Q: What surface of the major tail protein does this nanobody cover? Here are the starting sequences.

Target: MAQLSWGKPTIEFGKCVNGATPSEWTKLGCDPVESSTKLTPTKGEKKEAKVEGGENEAVKYARNTYAFEFEIRAAKGREKPIKDSDGVVEGEYAFRLTPEDETCEGILIERSVVSVEESYDTAEGKKWKYTVDVLKPATGDQVKPYTPATPAE

Nanobody: QVQLQESGGGLVQAGGSLRLSCAASGNIFSIIRMGWYRQAPGKERELVASISGNGHTNYADSVKGRFTISRDNAKNTVYLQMNSLKPEDTAVYYCAAIVILSRDPPTGYATPKKYWGQGTQVTVSS

In silico complex, binder last:
């Protein structure tokens, strides 16, 4: 299997409104740290119906879950691209990612909870690691294919 | 509200092991992510490890291969197994959790909140 590469992807985001993806998207204002942009599936676990308050109704394997993440170097004069309070971003956010090669399929995350963590390295400085914990939307998949609109010309 | 109860800290010689536990209780609709941060004297608090409600883990580079975070969903508890401890691991270790409370509206308006434990001292002597 050929190894897929996003290259230098474009990351866009917006706050969800009434459970829907935003009509206007904000581009991430700086490039992520090289090789830091990842979509990581986690294999579903065996479940005994704890989601609805603990009554045992059936045993099933859960669907896979996803985490999307990227890092940004904190540099003098650079602002965090997404406002947080103590590392927690208020509300739900949607994300879409366009690979550098626009013929490759991107991804769309319609619902997520975003958090940010700071790390320090005296040699490499401060970084902001954004973790996008993907939620299941009302309908459809947690992660969907995304194709940017074709320019009018 | 939400309370985080930490245990398992203490004094250990370099090369030794400790296991930290943190149990979350209170009005919790769901736990988005729980984890451990640490703060050494004169330094800023840093992430050590975190794990999502569905098992996705993050580790600080300085602890990869030595520390393992795990969780028990039924008990809303996370564990940090710390092996091959070094003097530079000496710090106060804080549990933190990002949760959605029982009374938050769940549909499209999640209001996640972050809670902190009181901290537990880990001291690694040479």
């Amino acid at each position: 299997m050929a190894q897929l590469s996003w290259g230098k992807p474009t990351i866009e985001f917006g706050k969800c409104v009434n459970g829907a993806t935003p009509s206007e998207w904000t581009k991430l204002g700086c490039d992520p740290v090289e090789s830091s942009t990842k979509l990581t599936p986690t294999k579903g676990e065996k479940k005994e119906a704890k989601v609805e308050g603990g009554e045992n109704e059936a045993v099933k394997y859960a669907r896979n879950t996803y985490a999307f993440e990227f890092e940004i170097r904190a540099a003098k004069g650079r602002e965090k691209p997404i406002k947080d309070s103590d590392g927690v971003v208020e509300g739900e956010y949607a994300f879409r990612l366009t690979p550098e090669d626009e013929t490759c399929e991107g991804i769309l995350i319609e619902r997520s909870v975003v958090s940010v963590e700071e790390s320090y390295d005296t040699a490499e400085g401060k970084k902001w690691k954004y973790t996008v914990d993907v939620l299941k939307p009302a309908t459809g998949d947690q992660v969907k294919p995304y194709t940017p609109a074709t320019p009018a010309e | 509200q939400v309370q985080l109860q930490e245990s398992g800290g203490g004094l250990v010689q370099a090369g030794g092991s400790l296991r930290l536990s943190c149990a979350a209780s209170g009005n919790i609709f769901s736990i988005i992510r729980m984890g451990w941060y640490r703060q050494a004297p004169g330094k800023e608090r840093e992430l050590v490890a975190s794990i999502s409600g569905n098992g996705h883990t993050n580790y600080a580079d300085s602890v990869k291969g030595r520390f393992t975070i795990s969780r028990d969903n039924a008990k809303n508890t996370v564990y940090l197994q710390m092996n091959s401890l070094k003097p530079e691991d000496t710090a106060v270790y804080y549990c933190a959790a990002i949760v959605i409370l029982s009374r938050d509206p769940p549909t499209g308006y999640a209001t996640p909140k972050k809670y902190w434990g009181q901290g537990t001292q880990v001291t690694v002597s040479s």

A: It covers a face of strands and adjoining loops, where the target's hydrophobic Val88 and Val113 lie among the acidic Asp86, Glu92, Glu117 and Asp133. All three binder CDRs and some framework residues take part. Numbering runs sequentially along each chain. Every structure and binding effect here comes from computation, not measurement.

Q: Is the N54P+Y109S variant a tighter or a looser binder than the starting design?

A: Much tighter, by prediction, so it becomes the running best. In CDR2, Pro54 rests against target Thr65 as asparagine did. In CDR3, Tyr109 only grazed target Glu92, and serine has no lasting contact, but the backbone of binder Gly108 gains a hydrogen bond to Glu92. Proline may stiffen its loop and serine may let CDR3 settle, though their shares cannot be separated.

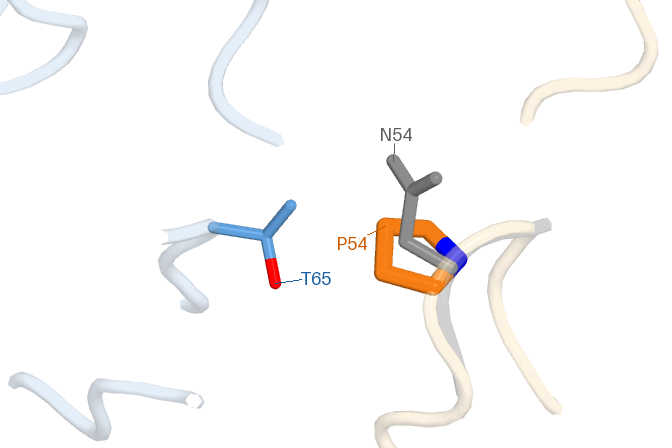
N54P beside target Thr65, with the old side chain gray, the new one orange and target residues blue. The close-ups each come from a single predicted structure, whose polar contacts are dashed; a bond that most other predictions lack is treated as absent in the text.

Q: Does S109F+A110T raise, lower or preserve binding?

A: It preserves predicted binding, roughly, and is not kept. Phe109 reaches target Asn18, and Thr110 hydrogen-bonds to target Glu92 while packing there as alanine did. Binder Gly108 loses its bond to Glu92, so gains and losses may cancel.

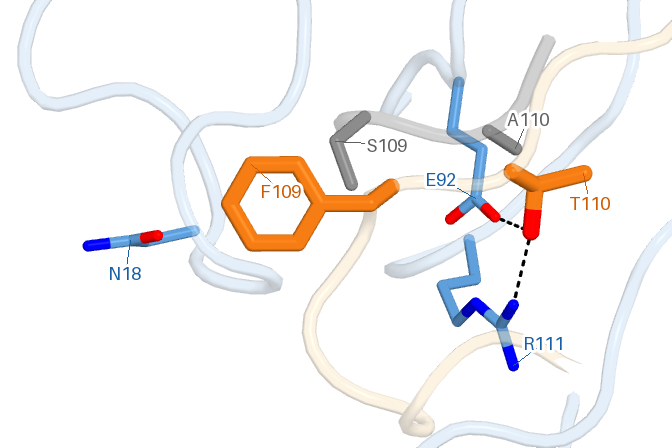
S109F+A110T with target Asn18, Glu92 and Arg111.

Q: Should P54N+P112I go into affinity maturation?

A: No; it is predicted to undermine binding severely, leaving no reliable docked arrangement. Pro54 lay against target Thr65, and Pro112 in CDR3 against target Val88 and Val113. Asn54 already worked in the starting design, which casts suspicion on Ile112: it is hydrophobic too, but lacks the ring that restrains the backbone.

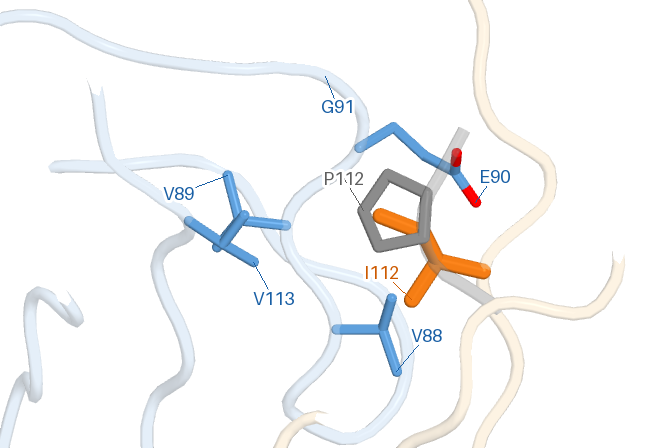
P112I with target Val88, Gly91 and Val113.

Q: Does I32L+H56G leave binding better or worse than the running best?

A: Far worse in the model, which cannot place the binder with confidence. Ile32 in CDR1 packed against target Val113 and Asp133, while His56 in CDR2 covered target Pro41, Thr42, Tyr66 and Ala67. Glycine removes that broad contact and leucine shifts the branching at position 32; either could matter.

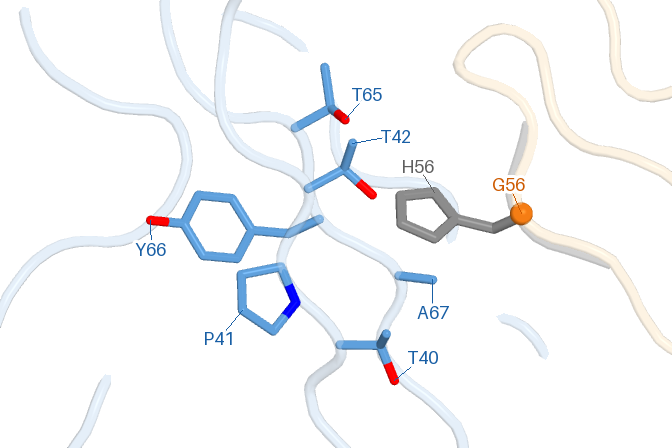
H56G, overlaid on the earlier pose, with target Pro41, Thr42, Tyr66 and Ala67.

Q: Is complex formation favoured or disfavoured by P106V+A110L?

A: Favoured, the prediction says, and this becomes the running best. Pro106 only brushed target Glu92, and valine makes no persistent contact. Leu110 packs against Glu92 and bonds to it through the backbone. Between them, binder Thr107 meets target Asn18, Ser109 hydrogen-bonds to the target's Gly19 backbone, and Gly108 switches its backbone bond from Glu92 to target Arg111. The gain plausibly comes from reseating this whole CDR3 stretch.

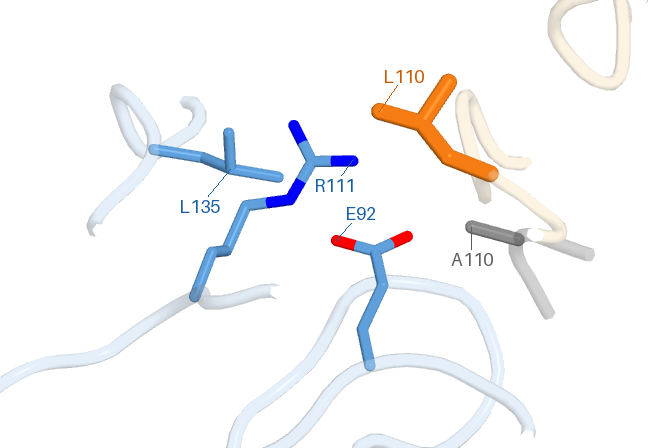
A110L with target Glu92, Arg111 and Leu135.

Q: True or false: with T107H+K114Y, the binder no longer binds as well as the running best.

A: True; predicted binding falls sharply, and the pose becomes uncertain. Thr107 lay against target Asn18. Lys114, in CDR3, bonded to the target's Asp86 backbone, packed against Asp86 and Val88, and formed a salt bridge with Glu117. Tyrosine cannot supply that positive charge, a likely cost, although His107 may contribute.

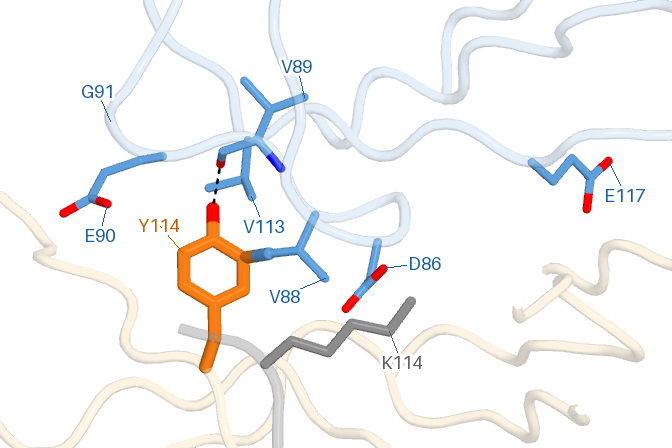
K114Y with target Asp86, Val88 and Glu117.

Q: Is T107I+S109A tighter or looser than the running best?

A: Looser, as modelled. Ile107 gives up target Asn18 and only skims Gly19, Glu92 and Arg111. Ala109 lacks the hydroxyl that bonded to Gly19; its backbone bonds to Glu92 instead, and binder Gly108 switches from Arg111 back to Glu92. Losing both hydroxyls seems to shift the loop into a poorer arrangement.

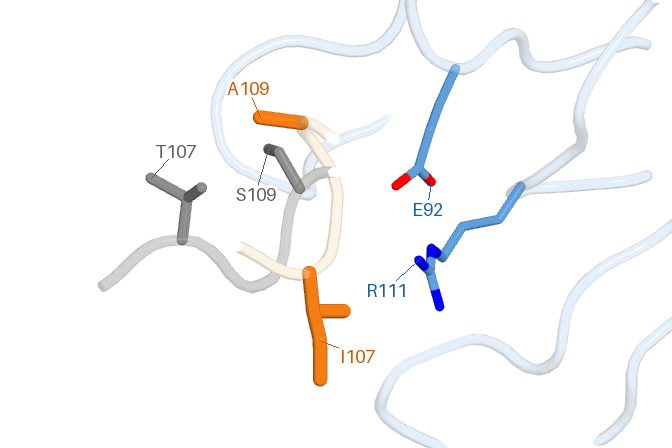
T107I+S109A with target Glu92 and Arg111, the old binder overlaid on the new pose.

Q: Does S52D+I98N raise, lower or preserve binding?

A: It lowers computed binding greatly, with no trustworthy pose. Ser52 in CDR2 sat at the edge of target Asp133, so aspartate could bring like charges together. Ile98 in CDR3 packed against target Val88, a greasy partner ill suited to polar asparagine.

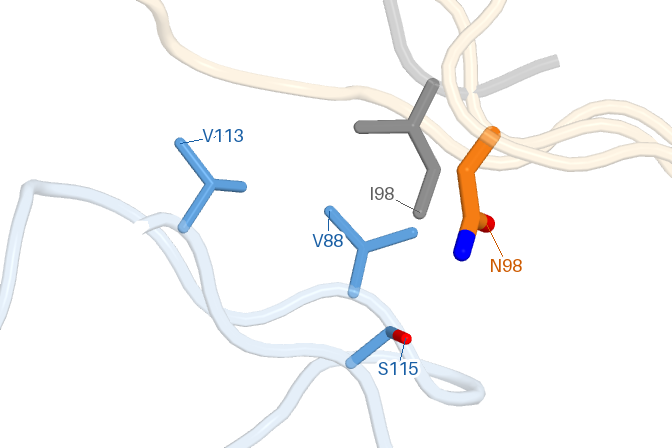
I98N with target Val88, Val113 and Ser115.

Q: Should S52K+S109D go into affinity maturation?

A: No; it is expected to damage binding badly, and no convincing complex emerges. Lysine at 52 might seem to complement target Asp133, but may be too long for serine's place. Asp109 cannot donate serine's hydrogen bond to the target's Gly19 backbone, and adds negative charge near target Glu92.

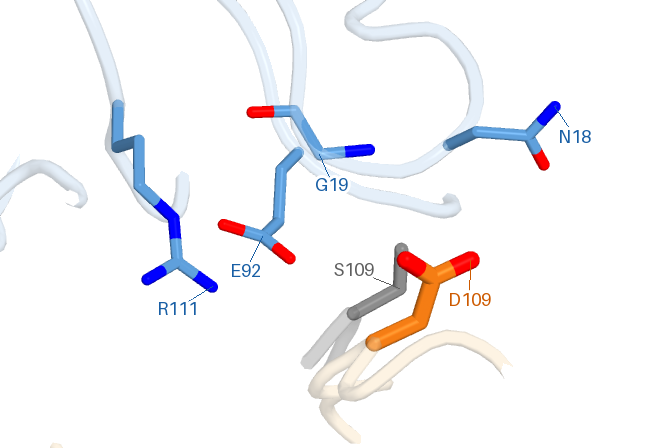
S109D, overlaid on the earlier pose, with target Asn18, Gly19, Glu92 and Arg111.

Q: Does L110S+P112L leave binding better or worse?

A: Worse, by prediction. Ser110 still packs against and bonds to target Glu92. Leu112 keeps target Gly91 and Val113 but loses Val88. Binder Thr107 gains a backbone bond with target Gly19, yet its Asn18 contact disappears, as do the bonds from binder Gly108 to Arg111 and Ser109 to Gly19. One new bond apparently cannot repay those losses.

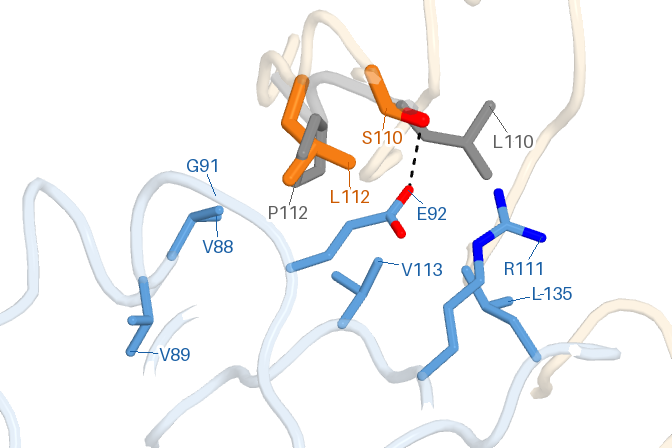
L110S+P112L with target Val88, Gly91, Glu92 and Val113.

Q: Is complex formation favoured or disfavoured by S52L+I98V?

A: Strongly disfavoured in the model, which finds no dependable binding arrangement. Leucine puts hydrophobic bulk where Ser52 just reached target Asp133, while valine shortens the side chain that met target Val88. Crowding at 52 is plausible but unproven.

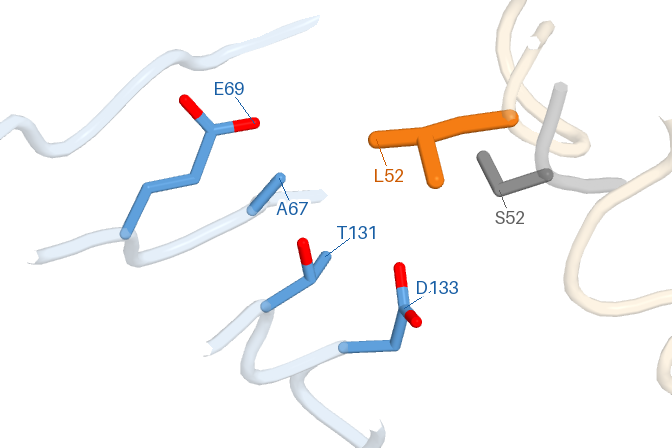
S52L with target Ala67, Glu69, Thr131 and Asp133.

Q: True or false: with I32R+R33F, the binder no longer binds as well as the running best.

A: True; it is predicted to bind far less well, with its placement unresolved. Phenylalanine removes the salt bridge from CDR1's Arg33 to target Asp133, and arginine puts charge where Ile32 packed against target Val113. Moving the positive charge one position along does not appear to compensate.

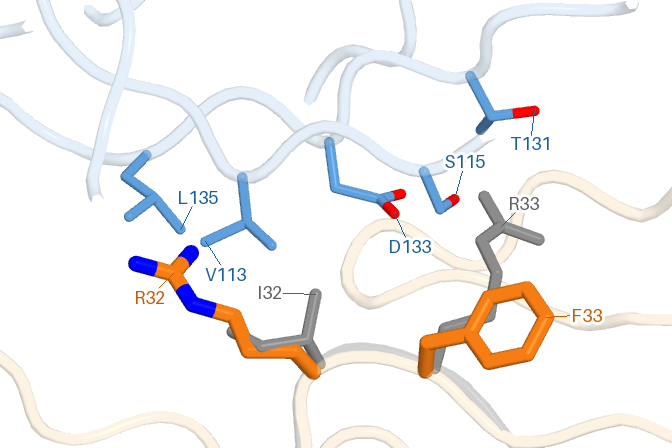
I32R+R33F, overlaid on the earlier pose, with target Val113, Thr131 and Asp133.

Q: Is L110K+K114H tighter or looser than the running best?

A: Much looser, as computed, and without a credible pose. Lys110 could in principle pair with target Glu92, where leucine packed. But histidine is shorter than Lys114 and mostly neutral, so it probably cannot maintain the links to target Asp86 and Glu117.

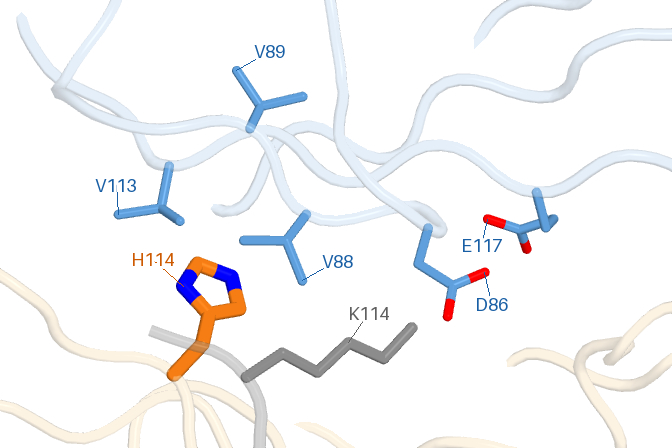
K114H with target Asp86, Val88 and Glu117.

Q: Does R33S+I98E raise, lower or preserve binding?

A: It lowers predicted binding steeply, and the docking is unreliable. Serine forfeits Arg33's salt bridge to target Asp133, and glutamate replaces Ile98's hydrophobic contact with a charge beside target Val88. Both seem poorly matched to this surface.

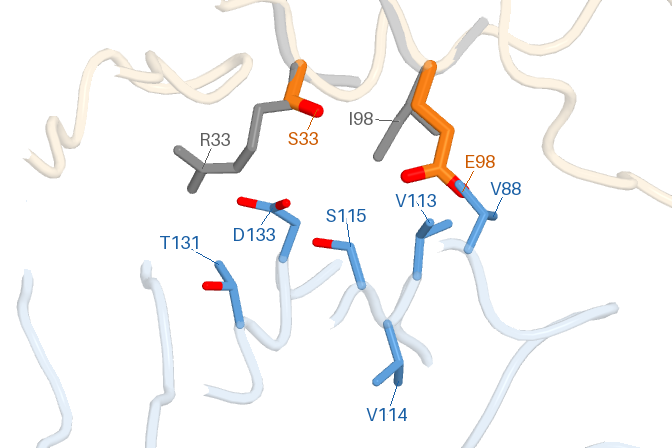
R33S+I98E, overlaid on the earlier pose, with target Val88, Val113 and Asp133.

Q: Should S52I+L110W go into affinity maturation?

A: No; it is predicted to weaken binding greatly, leaving the complex ill defined. Isoleucine enlarges Ser52 near target Asp133, and tryptophan is far bulkier than the leucine against target Glu92. Either may crowd the interface.

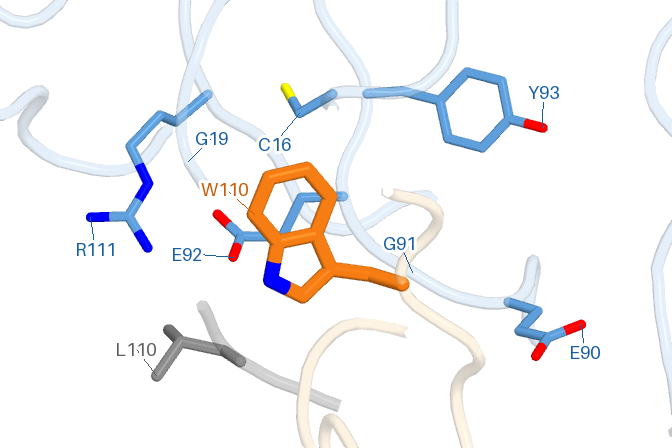
L110W, overlaid on the earlier pose, with target Gly19, Glu92 and Arg111.

Q: Does I98V+G108D leave binding better or worse?

A: Worse, according to the model. Val98 still packs against target Val88. Asp108 keeps the backbone bond to target Arg111 and adds a salt bridge, but binder Ser109 loses its bond to target Gly19. Lost glycine flexibility or thinner packing at 98 may outweigh the charge pair. Since valine permits a pose here, Leu52 looks the likelier cause of the collapse with S52L+I98V.

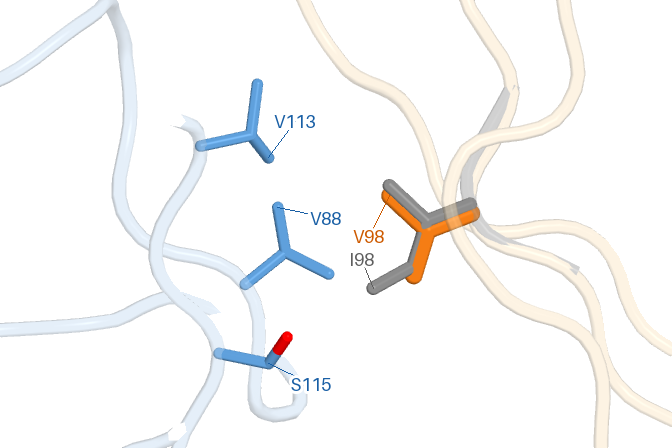
I98V with target Val88, Val113 and Ser115.

Q: Which design is best overall?

A: The one carrying N54P+P106V+Y109S+A110L. It is predicted to bind far better than the start, with a confidently modelled interface.

Final design: QVQLQESGGGLVQAGGSLRLSCAASGNIFSIIRMGWYRQAPGKERELVASISGPGHTNYADSVKGRFTISRDNAKNTVYLQMNSLKPEDTAVYYCAAIVILSRDPVTGSLTPKKYWGQGTQVTVSS

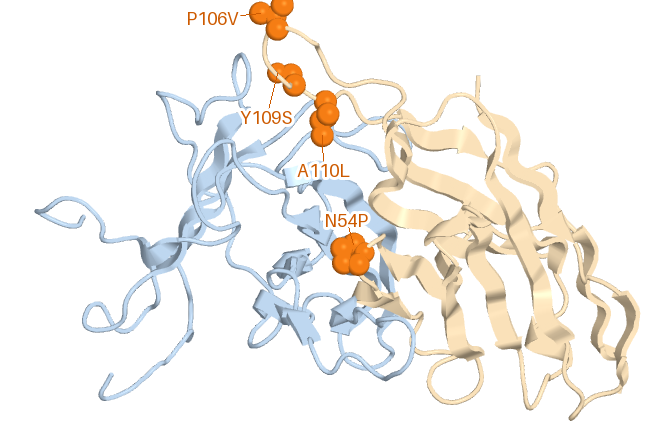
The whole final complex, with the target pale blue, the binder pale orange and side chains that differ from the start as orange spheres.

Q: What does this target want from a binder?

A: The predictions favour positive charges at binder Arg33 and Lys114, facing target Asp133 and Glu117, and hydrophobic Ile32, Ile98 and Pro112 over the target's Val88 and Val113. In CDR2 they favour Pro54 against target Thr65 and His56 spanning target Thr42 and its neighbours. In CDR3 they favour small Thr107, Gly108 and Ser109 meeting target Asn18, Arg111 and Gly19, followed by Leu110 against Glu92. Binder Tyr37, Asn58 and Trp116 add hydrogen bonds, though no trial varies them.

The predictions argue against enlarging or charging Ser52, making position 98 polar, replacing Pro112, or removing either positive charge. Because the substitutions all come in pairs, these preferences remain inferences. An added hydrogen bond or salt bridge is no assurance of better predicted binding when neighbouring loop contacts are lost.